# Side-chain mutations in a minibinder against a bacterial capsular biosynthesis protein

The site on this bacterial capsular biosynthesis protein posed a mixed chemical problem: a binder had to accommodate nonpolar side chains, charged groups and polar backbone, all close together where a helix lay beside a strand.

Target sequence: MKENYANYIYVDLDGTLCPLKGQGERYEDLPANEEVIRRLLVARKQGYQIVIHTARNMRTYQGELSRINIETAPCILEWLKKRNVPFDGLLVGKPWPGPRGYYVDDRTVRPDEFVRLDEEGIRTLLMGPEAGGI

Starting minibinder, 63 residues: NPPPKLYRVKVRFRFRDDPDREPVQVYPEEEISDPALARPELIAFWERNGFDVVSISLRRLDQ

This is the structural model for those sequences.
Amino acid sequence: MKENYANYIYVDLDGTLCPLKGQGERYEDLPANEEVIRRLLVARKQGYQIVIHTARNMRTYQGELSRINIETAPCILEWLKKRNVPFDGLLVGKPWPGPRGYYVDDRTVRPDEFVRLDEEGIRTLLMGPEAGGI
Amino acid sequence: NPPPKLYRVKVRFRFRDDPDREPVQVYPEEEISDPALARPELIAFWERNGFDVVSISLRRLDQ
């Protein structure tokens, strides 16, 4: 039943849909990760809403973030269109965890796991009995 | 002259050169002093960048 609840995949941009940008490279020139795109197409056919969730430019201009994100987001949208990335939304402003930081989350897979596993495999990887609190 | 406040700006729009594609949504954050003045400027900004704005909403983030 798909009545009132959508299921979302929040997918990272830098390091996931494209490589991390090196010195001397431009974002507009980055190649797309075609394996991640293929897998997103499958997930979209399975009914997932795809939201690109990115920390791009968060590290550089913390105090100017709103302005940077407005200028950066059009470039991201053009790149997503150019590379034929399936997506339903773009969410900028993901917290950047610093040069040595990372995220801990029970609903996260690595890009290589996302590419390698089917839906059942991802479910097995992420979920045992849920810890739903009521 | 009111001080700016932080807003989440949700914009839904179409690519102008691909009008049959489903609208997409973006969520920039902005410091905004006057939402009534900012709204048409935000619309003009996105349209200038090749997007036809379908809807826009501004939500304060400091509450």
């Amino acid at each position: 039943m798909k009545e009132n609840y959508a299921n979302y995949i929040y997918v990272d941009l830098d390091g996931t849909l494209c490589p991390l940008k090196g010195q001397g490279e431009r974002y507009e020139d980055l190649p797309a990760n075609e394996e991640v795109i293929r897998r997103l197409l499958v997930a979209r056919k399975q009914g997932y809403q795809i939201v690109i969730h990115t920390a791009r430019n968060m590290r550089t201009y913390q105090g100017e973030l709103s302005r940077i994100n407005i200028e950066t987001a059009p470039c991201i949208l053009e790149w997503l269109k150019k590379r034929n990335v399936p997506f339903d939304g773009l969410l900028v402003g993901k917290p950047w965890p610093g040069p040595r930081g990372y995220y801990v989350d029970d609903r996260t897979v690595r890009p290589d796991e996302f590419v390698r596993l089917d839906e059942e495999g991802i479910r097995t990887l992420l979920m045992g009995p849920e810890a739903g609190g009521i | 002259n009111p001080p700016p406040k932080l807003y989440r700006v949700k914009v839904r729009f179409r690519f102008r050169d691909d009008p049959d594609r489903e609208p997409v949504q973006v969520y920039p954050e902005e410091e905004i002093s006057d939402p009534a003045l900012a709204r048409p400027e935000l619309i003009a900004f996105w349209e200038r960048n090749g997007f036809d704005v379908v809807s826009i909403s501004l939500r304060r983030l400091d509450q």

All structures and binding effects described here were computed, and none was measured.

The target helix presented Ile70, Ala73, Pro74 and Leu77, followed by the charged Glu78 and Lys81, while the strand ran from Gly89 to Val92. In each round, mutations were made in the best design so far, called the incumbent, and the variant was compared with it.

## Round 1: E30H

Binder Glu30, on the second strand, had no lasting contact with the target. Histidine was predicted to be tolerated, and the starting design remained the incumbent. His30 lay against target Asn69 and hydrogen-bonded to it, while contacts shifted elsewhere. Such a bond may only have repaid the cost of displacing water.

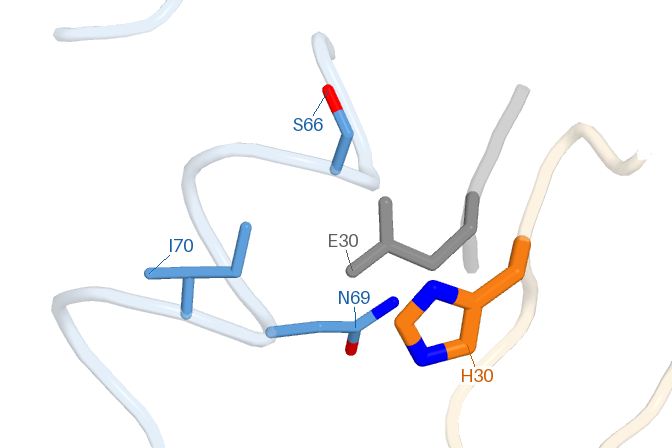
E30H beside target Ser66, Asn69 and Ile70, with the old side chain gray, the new one orange and target residues blue. The close-ups each come from a single predicted structure, whose polar contacts are dashed; the text follows the consensus of the predictions, so the two can differ.

## Round 2: V26L+W46M

Binder Val26, on the second strand, grazed target Leu90, while Trp46, on the binder's helix, covered target Ala73, Pro74 and Leu77. Predicted affinity was lower, and the pair was dropped. The variant could not be placed reliably on the target. Flexible methionine may have been a poor substitute for the broad indole ring, but neither mutation was tested alone.

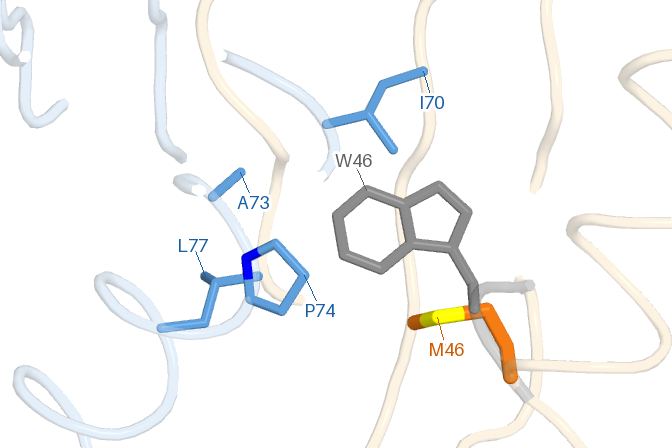
W46M, overlaid on the incumbent's pose, with target Ile70, Ala73, Pro74 and Leu77.

## Round 3: Q25D+P28F

On the binder's second strand, Gln25 and Pro28 only brushed target Leu90 and Val92, respectively. Predicted affinity was far higher, and this variant became the incumbent.

Asp25 formed backbone hydrogen bonds with target Asp88 and Leu90, and Phe28 rested on target Ile70. Binder Tyr27 also gained a backbone bond to target Val92. Proline lacks an amide hydrogen and restricts the backbone, so replacing it plausibly helped the strands pair while adding nonpolar surface. The credit, however, belonged to the two mutations jointly.

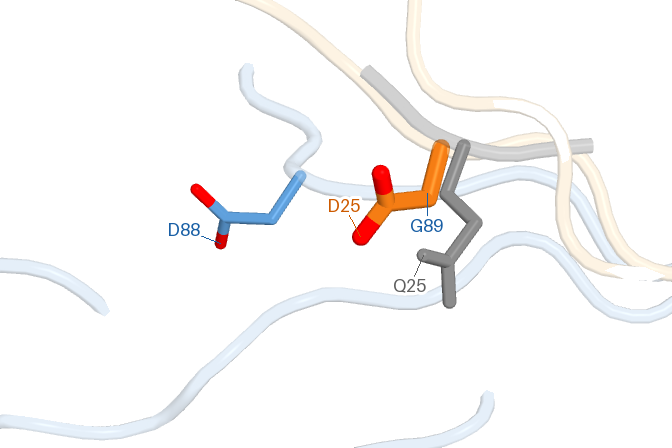
Q25D with target Asp88 and Gly89.

## Round 4: Y27M

Binder Tyr27 paired through its backbone with target Leu90 and Val92, and its ring leaned on target Leu91. Methionine was predicted to be advantageous and was carried forward. Met27 kept those interactions and also reached target Gly89. Its flexible, nonpolar chain probably followed the strand's surface better than a rigid ring.

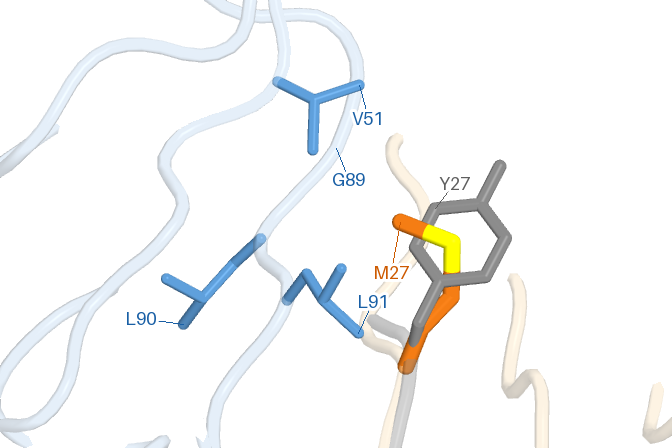
Y27M with target Val51, Gly89, Leu90 and Leu91.

## Round 5: V26W

In the incumbent, binder Val26 made only glancing contact with target Ala73 and Leu90. Tryptophan was expected to hurt, so valine stayed. Trp26 hydrogen-bonded to target Asn69 and spread over target Ala73, Pro74 and Leu77. Meanwhile, binder Trp46 lost target Ala73 and Pro74, and binder Phe45 lost Pro74 too. The new ring apparently competed for surface that the binder already covered.

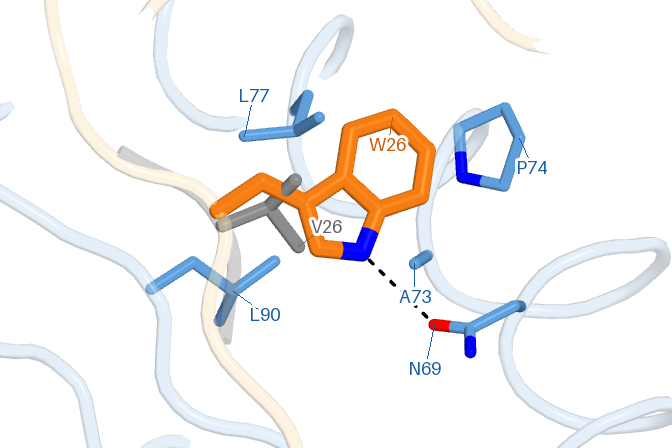
V26W with target Asn69, Ala73, Pro74, Leu77 and Leu90.

## Round 6: R8F+D18A

Binder Arg8, on the first strand, had no stable target partner, and Asp18, in a binder loop, skimmed target Lys81. The pair was predicted to be helpful and entered the incumbent. Phe8 settled against target Leu91, while Ala18 remained marginal. Extra nonpolar cover for that leucine was a plausible explanation, although the mutations were not separated.

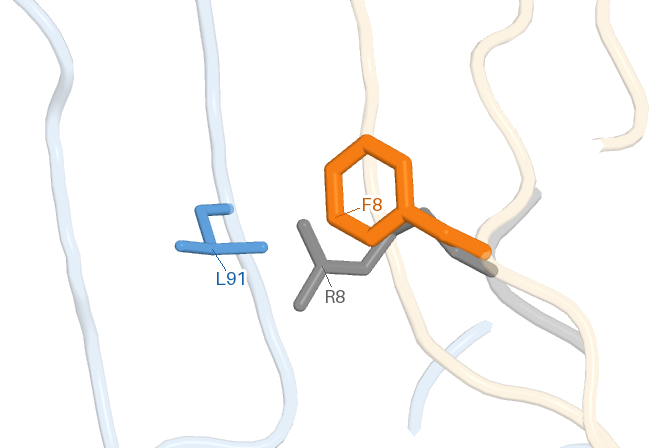
R8F with target Leu91.

## Round 7: A18D+F28Y

Binder Ala18 scarcely reached target Lys81, whereas binder Phe28 lay across target Ile70 and Val92. Predicted affinity was essentially unchanged, and the incumbent stood. Both replacements reproduced the old contacts, suggesting that neither the restored carboxylate nor the added hydroxyl found much to do.

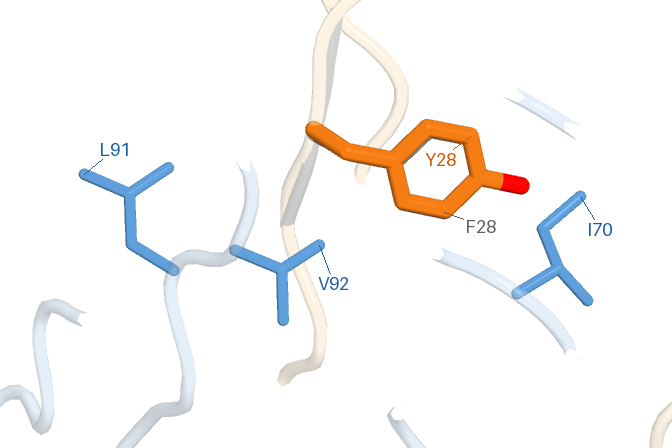
F28Y with target Ile70, Leu91 and Val92.

## Round 8: F15Q+R21M

Phe15, on the binder's first strand, pressed against target Leu77, Glu78 and Lys81, and binder loop residue Arg21 also met that lysine. The combination was predicted to be severely damaging and was discarded.

Gln15 hydrogen-bonded to target Glu78 but no longer covered Leu77, although both new residues contacted Lys81. Binder Phe28 also lost target Val92. A polar amide probably could not replace a ring that shielded leucine and the hydrocarbon stems of charged residues, though Met21 may have contributed.

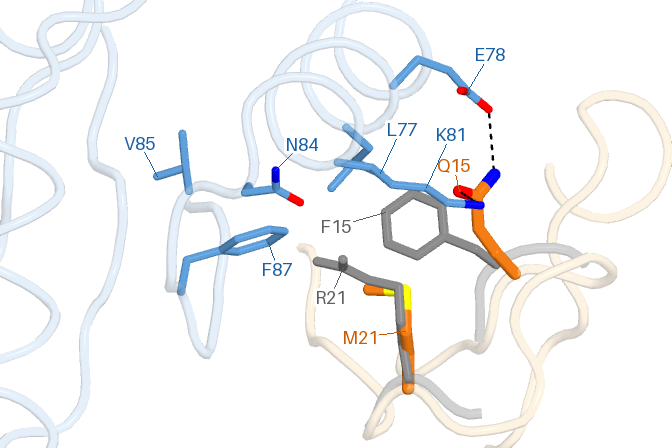
F15Q+R21M with target Leu77, Glu78, Lys81, Asn84, Val85 and Phe87.

## Round 9: F13L

Binder Phe13, on the first strand, sat against target Leu77. With leucine, predicted affinity was higher, giving a new incumbent. Yet Leu13 hardly reached Leu77, and binder Phe45 lost contact with target Glu71. The contacts did not explain the gain, though a smaller side chain might have eased crowding among the binder's rings.

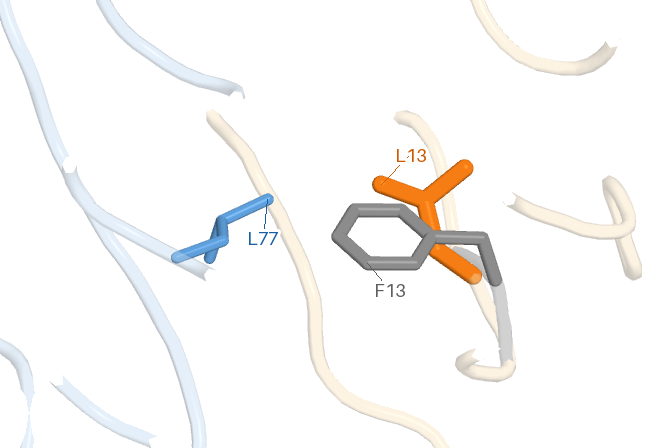
F13L with target Leu77.

## Round 10: A18Q+F51M

Binder Ala18 lay at the fringe of target Lys81, and Phe51, on the binder's third strand, contacted target Pro74 and Leu77. The mutations were predicted to be harmless but offered no advantage, so neither was kept. Gln18 engaged Lys81, Met51 retained only a light touch on Leu77, and binder Arg21 switched to the backbone of target Val85. Small gains and losses may have cancelled.

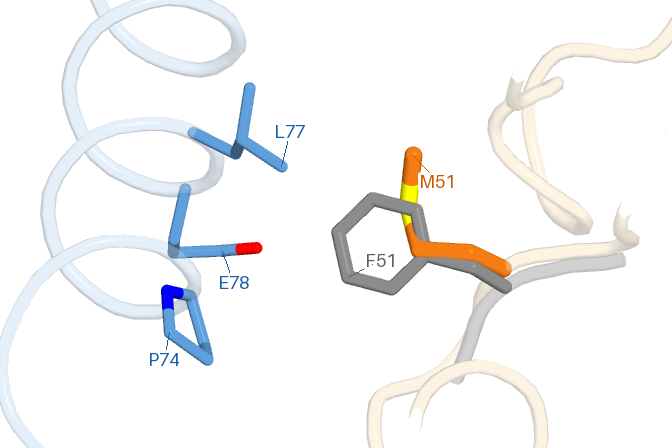
F51M with target Pro74, Leu77 and Glu78.

## Round 11: F15V

Binder Phe15, which spanned target Leu77, Glu78 and Lys81, was now changed alone. Valine was predicted to be harmful and was not adopted. Val15 kept only faint contact with Lys81, while binder Arg21 lost that lysine and binder Phe51 lost target Pro74. Nonpolar character alone seemed insufficient, presumably because short, branched valine lacked the ring's reach.

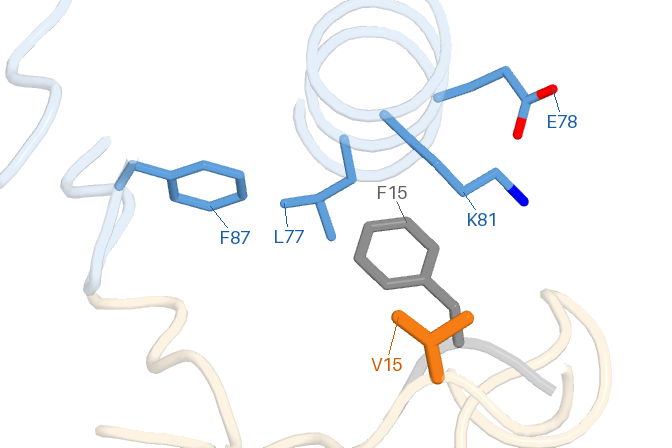
F15V with target Leu77, Glu78, Lys81 and Phe87.

## Round 12: F15Q+W46Y

Binder Phe15 and Trp46 covered adjoining stretches of the target helix, meeting at target Leu77. Predicted affinity was far lower, and the incumbent held. Gln15 retained only target Lys81, and Tyr46 hovered loosely by target Asn69, Ile70, Ala73 and Pro74. Thinning the cover on both stretches was the likely cost, even with an aromatic residue still at position 46.

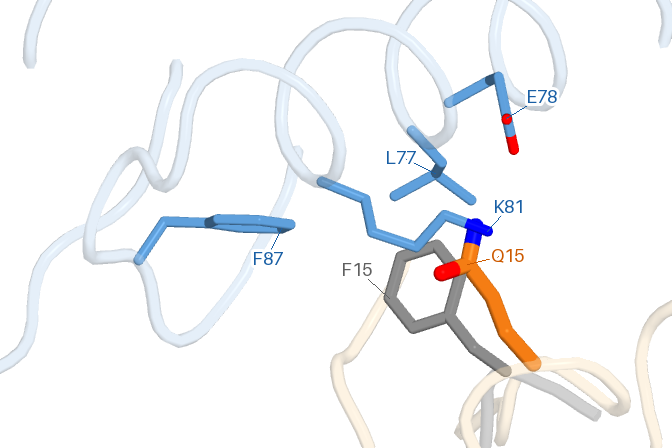
F15Q with target Leu77, Glu78, Lys81 and Phe87.

## Round 13: M27R+E29N

On the binder's second strand, Met27 nestled among target Val51, Gly89 and Leu91, while Glu29 had no consistent partner. This pair was expected to hurt and was set aside.

Arg27 preserved the backbone bonds and the Leu91 contact but gave up Val51 and Gly89. Asn29 just reached target Leu65 and Asn69, and binder Phe8 lost target Leu91. A charged side chain probably suited this nonpolar patch poorly, although its effect was not isolated.

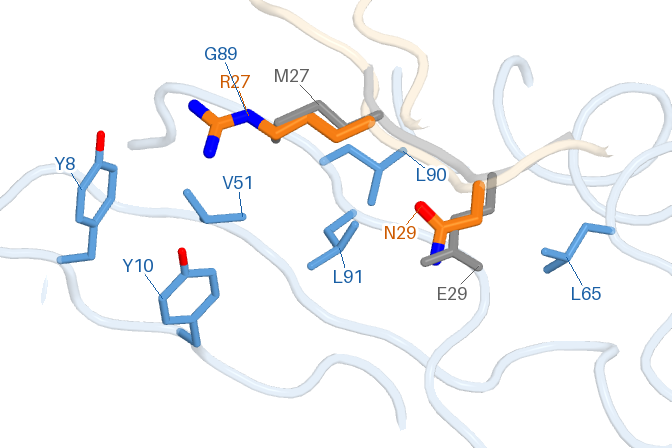
M27R+E29N with target Tyr8, Tyr10, Val51, Leu65, Gly89, Leu90 and Leu91.

## Round 14: F8L+L13W

On the binder's first strand, Phe8 rested on target Leu91 and Leu13 lightly met target Leu77. The substitutions were predicted to be very harmful, and both were rejected. No dependable bound arrangement emerged, so contacts offered no explanation. Crowding by tryptophan would fit the earlier preference for leucine over phenylalanine at position 13, but losing the Phe8 ring could also have mattered.

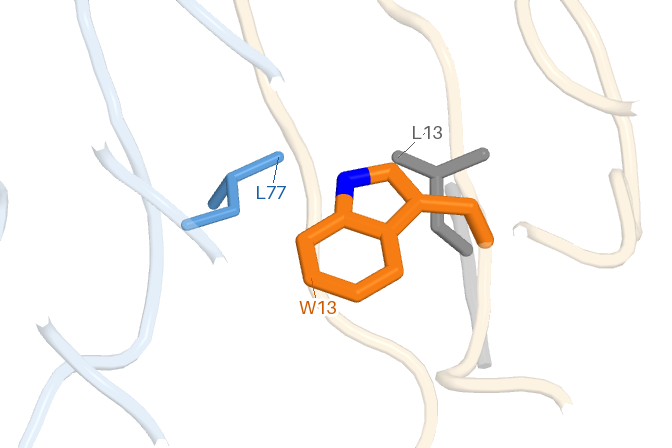
L13W with target Leu77.

## Round 15: F15R+W46L

Binder Phe15 contacted target Leu77, Glu78 and Lys81, and binder Trp46 contacted target Ala73, Pro74 and Leu77. Replacing both left predicted affinity much lower, and the incumbent remained. The variant's position on the target was too uncertain to assign contacts. Removing both rings, and introducing a positive charge near Lys81, may have undermined the fit to the helix.

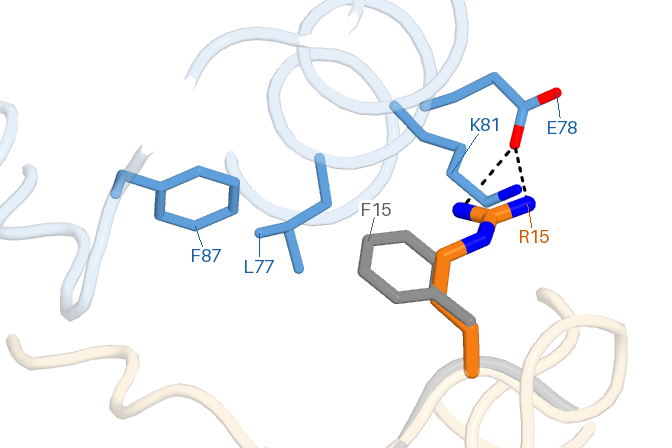
F15R with target Leu77, Glu78, Lys81 and Phe87.

## Round 16: R21E+W46N

Binder Arg21 lay along target Lys81, while binder Trp46 shielded target Ala73, Pro74 and Leu77. The pair was predicted to be damaging and was not retained. Glu21 formed a salt bridge with Lys81, but binder Asp17 lost its own, and Asn46 made no persistent target contact. Trading one salt bridge for another probably did little to offset the missing indole.

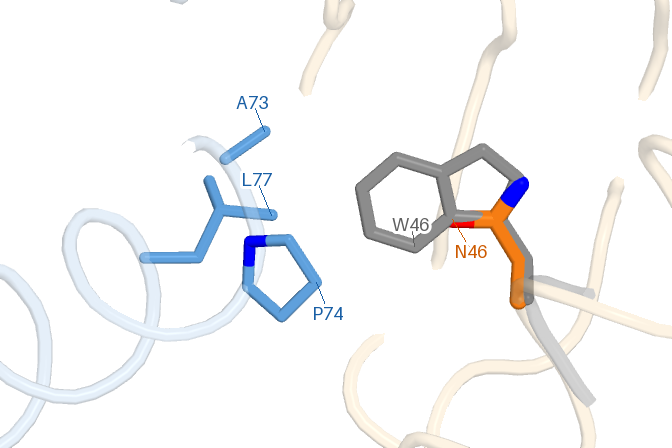
W46N with target Ala73, Pro74 and Leu77.

## The resulting design: R8F+F13L+D18A+Q25D+Y27M+P28F

The incumbent from round 9 ranked best overall. Its predicted affinity was far higher than that of the start, and its interface was modelled with confidence.

Final sequence: NPPPKLYFVKVRLRFRDAPDREPVDVMFEEEISDPALARPELIAFWERNGFDVVSISLRRLDQ

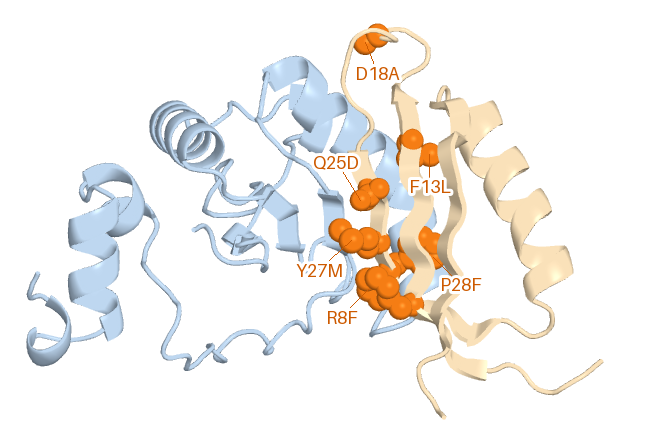
The whole final complex, with the target pale blue, the binder pale orange and side chains that differ from the start as orange spheres.

## What this target wanted from a binder

Along the target helix, the predictions favored broad nonpolar cover. Binder Phe15 spanned target Leu77, Glu78 and Lys81, and binder Trp46 covered target Ala73, Pro74 and Leu77, supported by binder Phe45, Asn49 and Phe51. Every variant that replaced Phe15 or Trp46 had lower predicted affinity, although Trp46 was never changed alone.

Along the target strand, they favored backbone pairing through binder Asp25 and Met27, with nonpolar Met27 and Phe8 around target Leu91. Binder position 28 accommodated phenylalanine or tyrosine, while loop position 18 appeared permissive. Binder Asp17 supplied a salt bridge to target Lys81.

The predictions argued against excess bulk at binder positions 13 and 26, where leucine and valine fared best, and against a short side chain at 15. Paired mutations also cautioned against charge at 27 and polar replacements at 15 or 46. Added hydrogen bonds or salt bridges brought no predicted benefit when they came at the expense of existing nonpolar cover.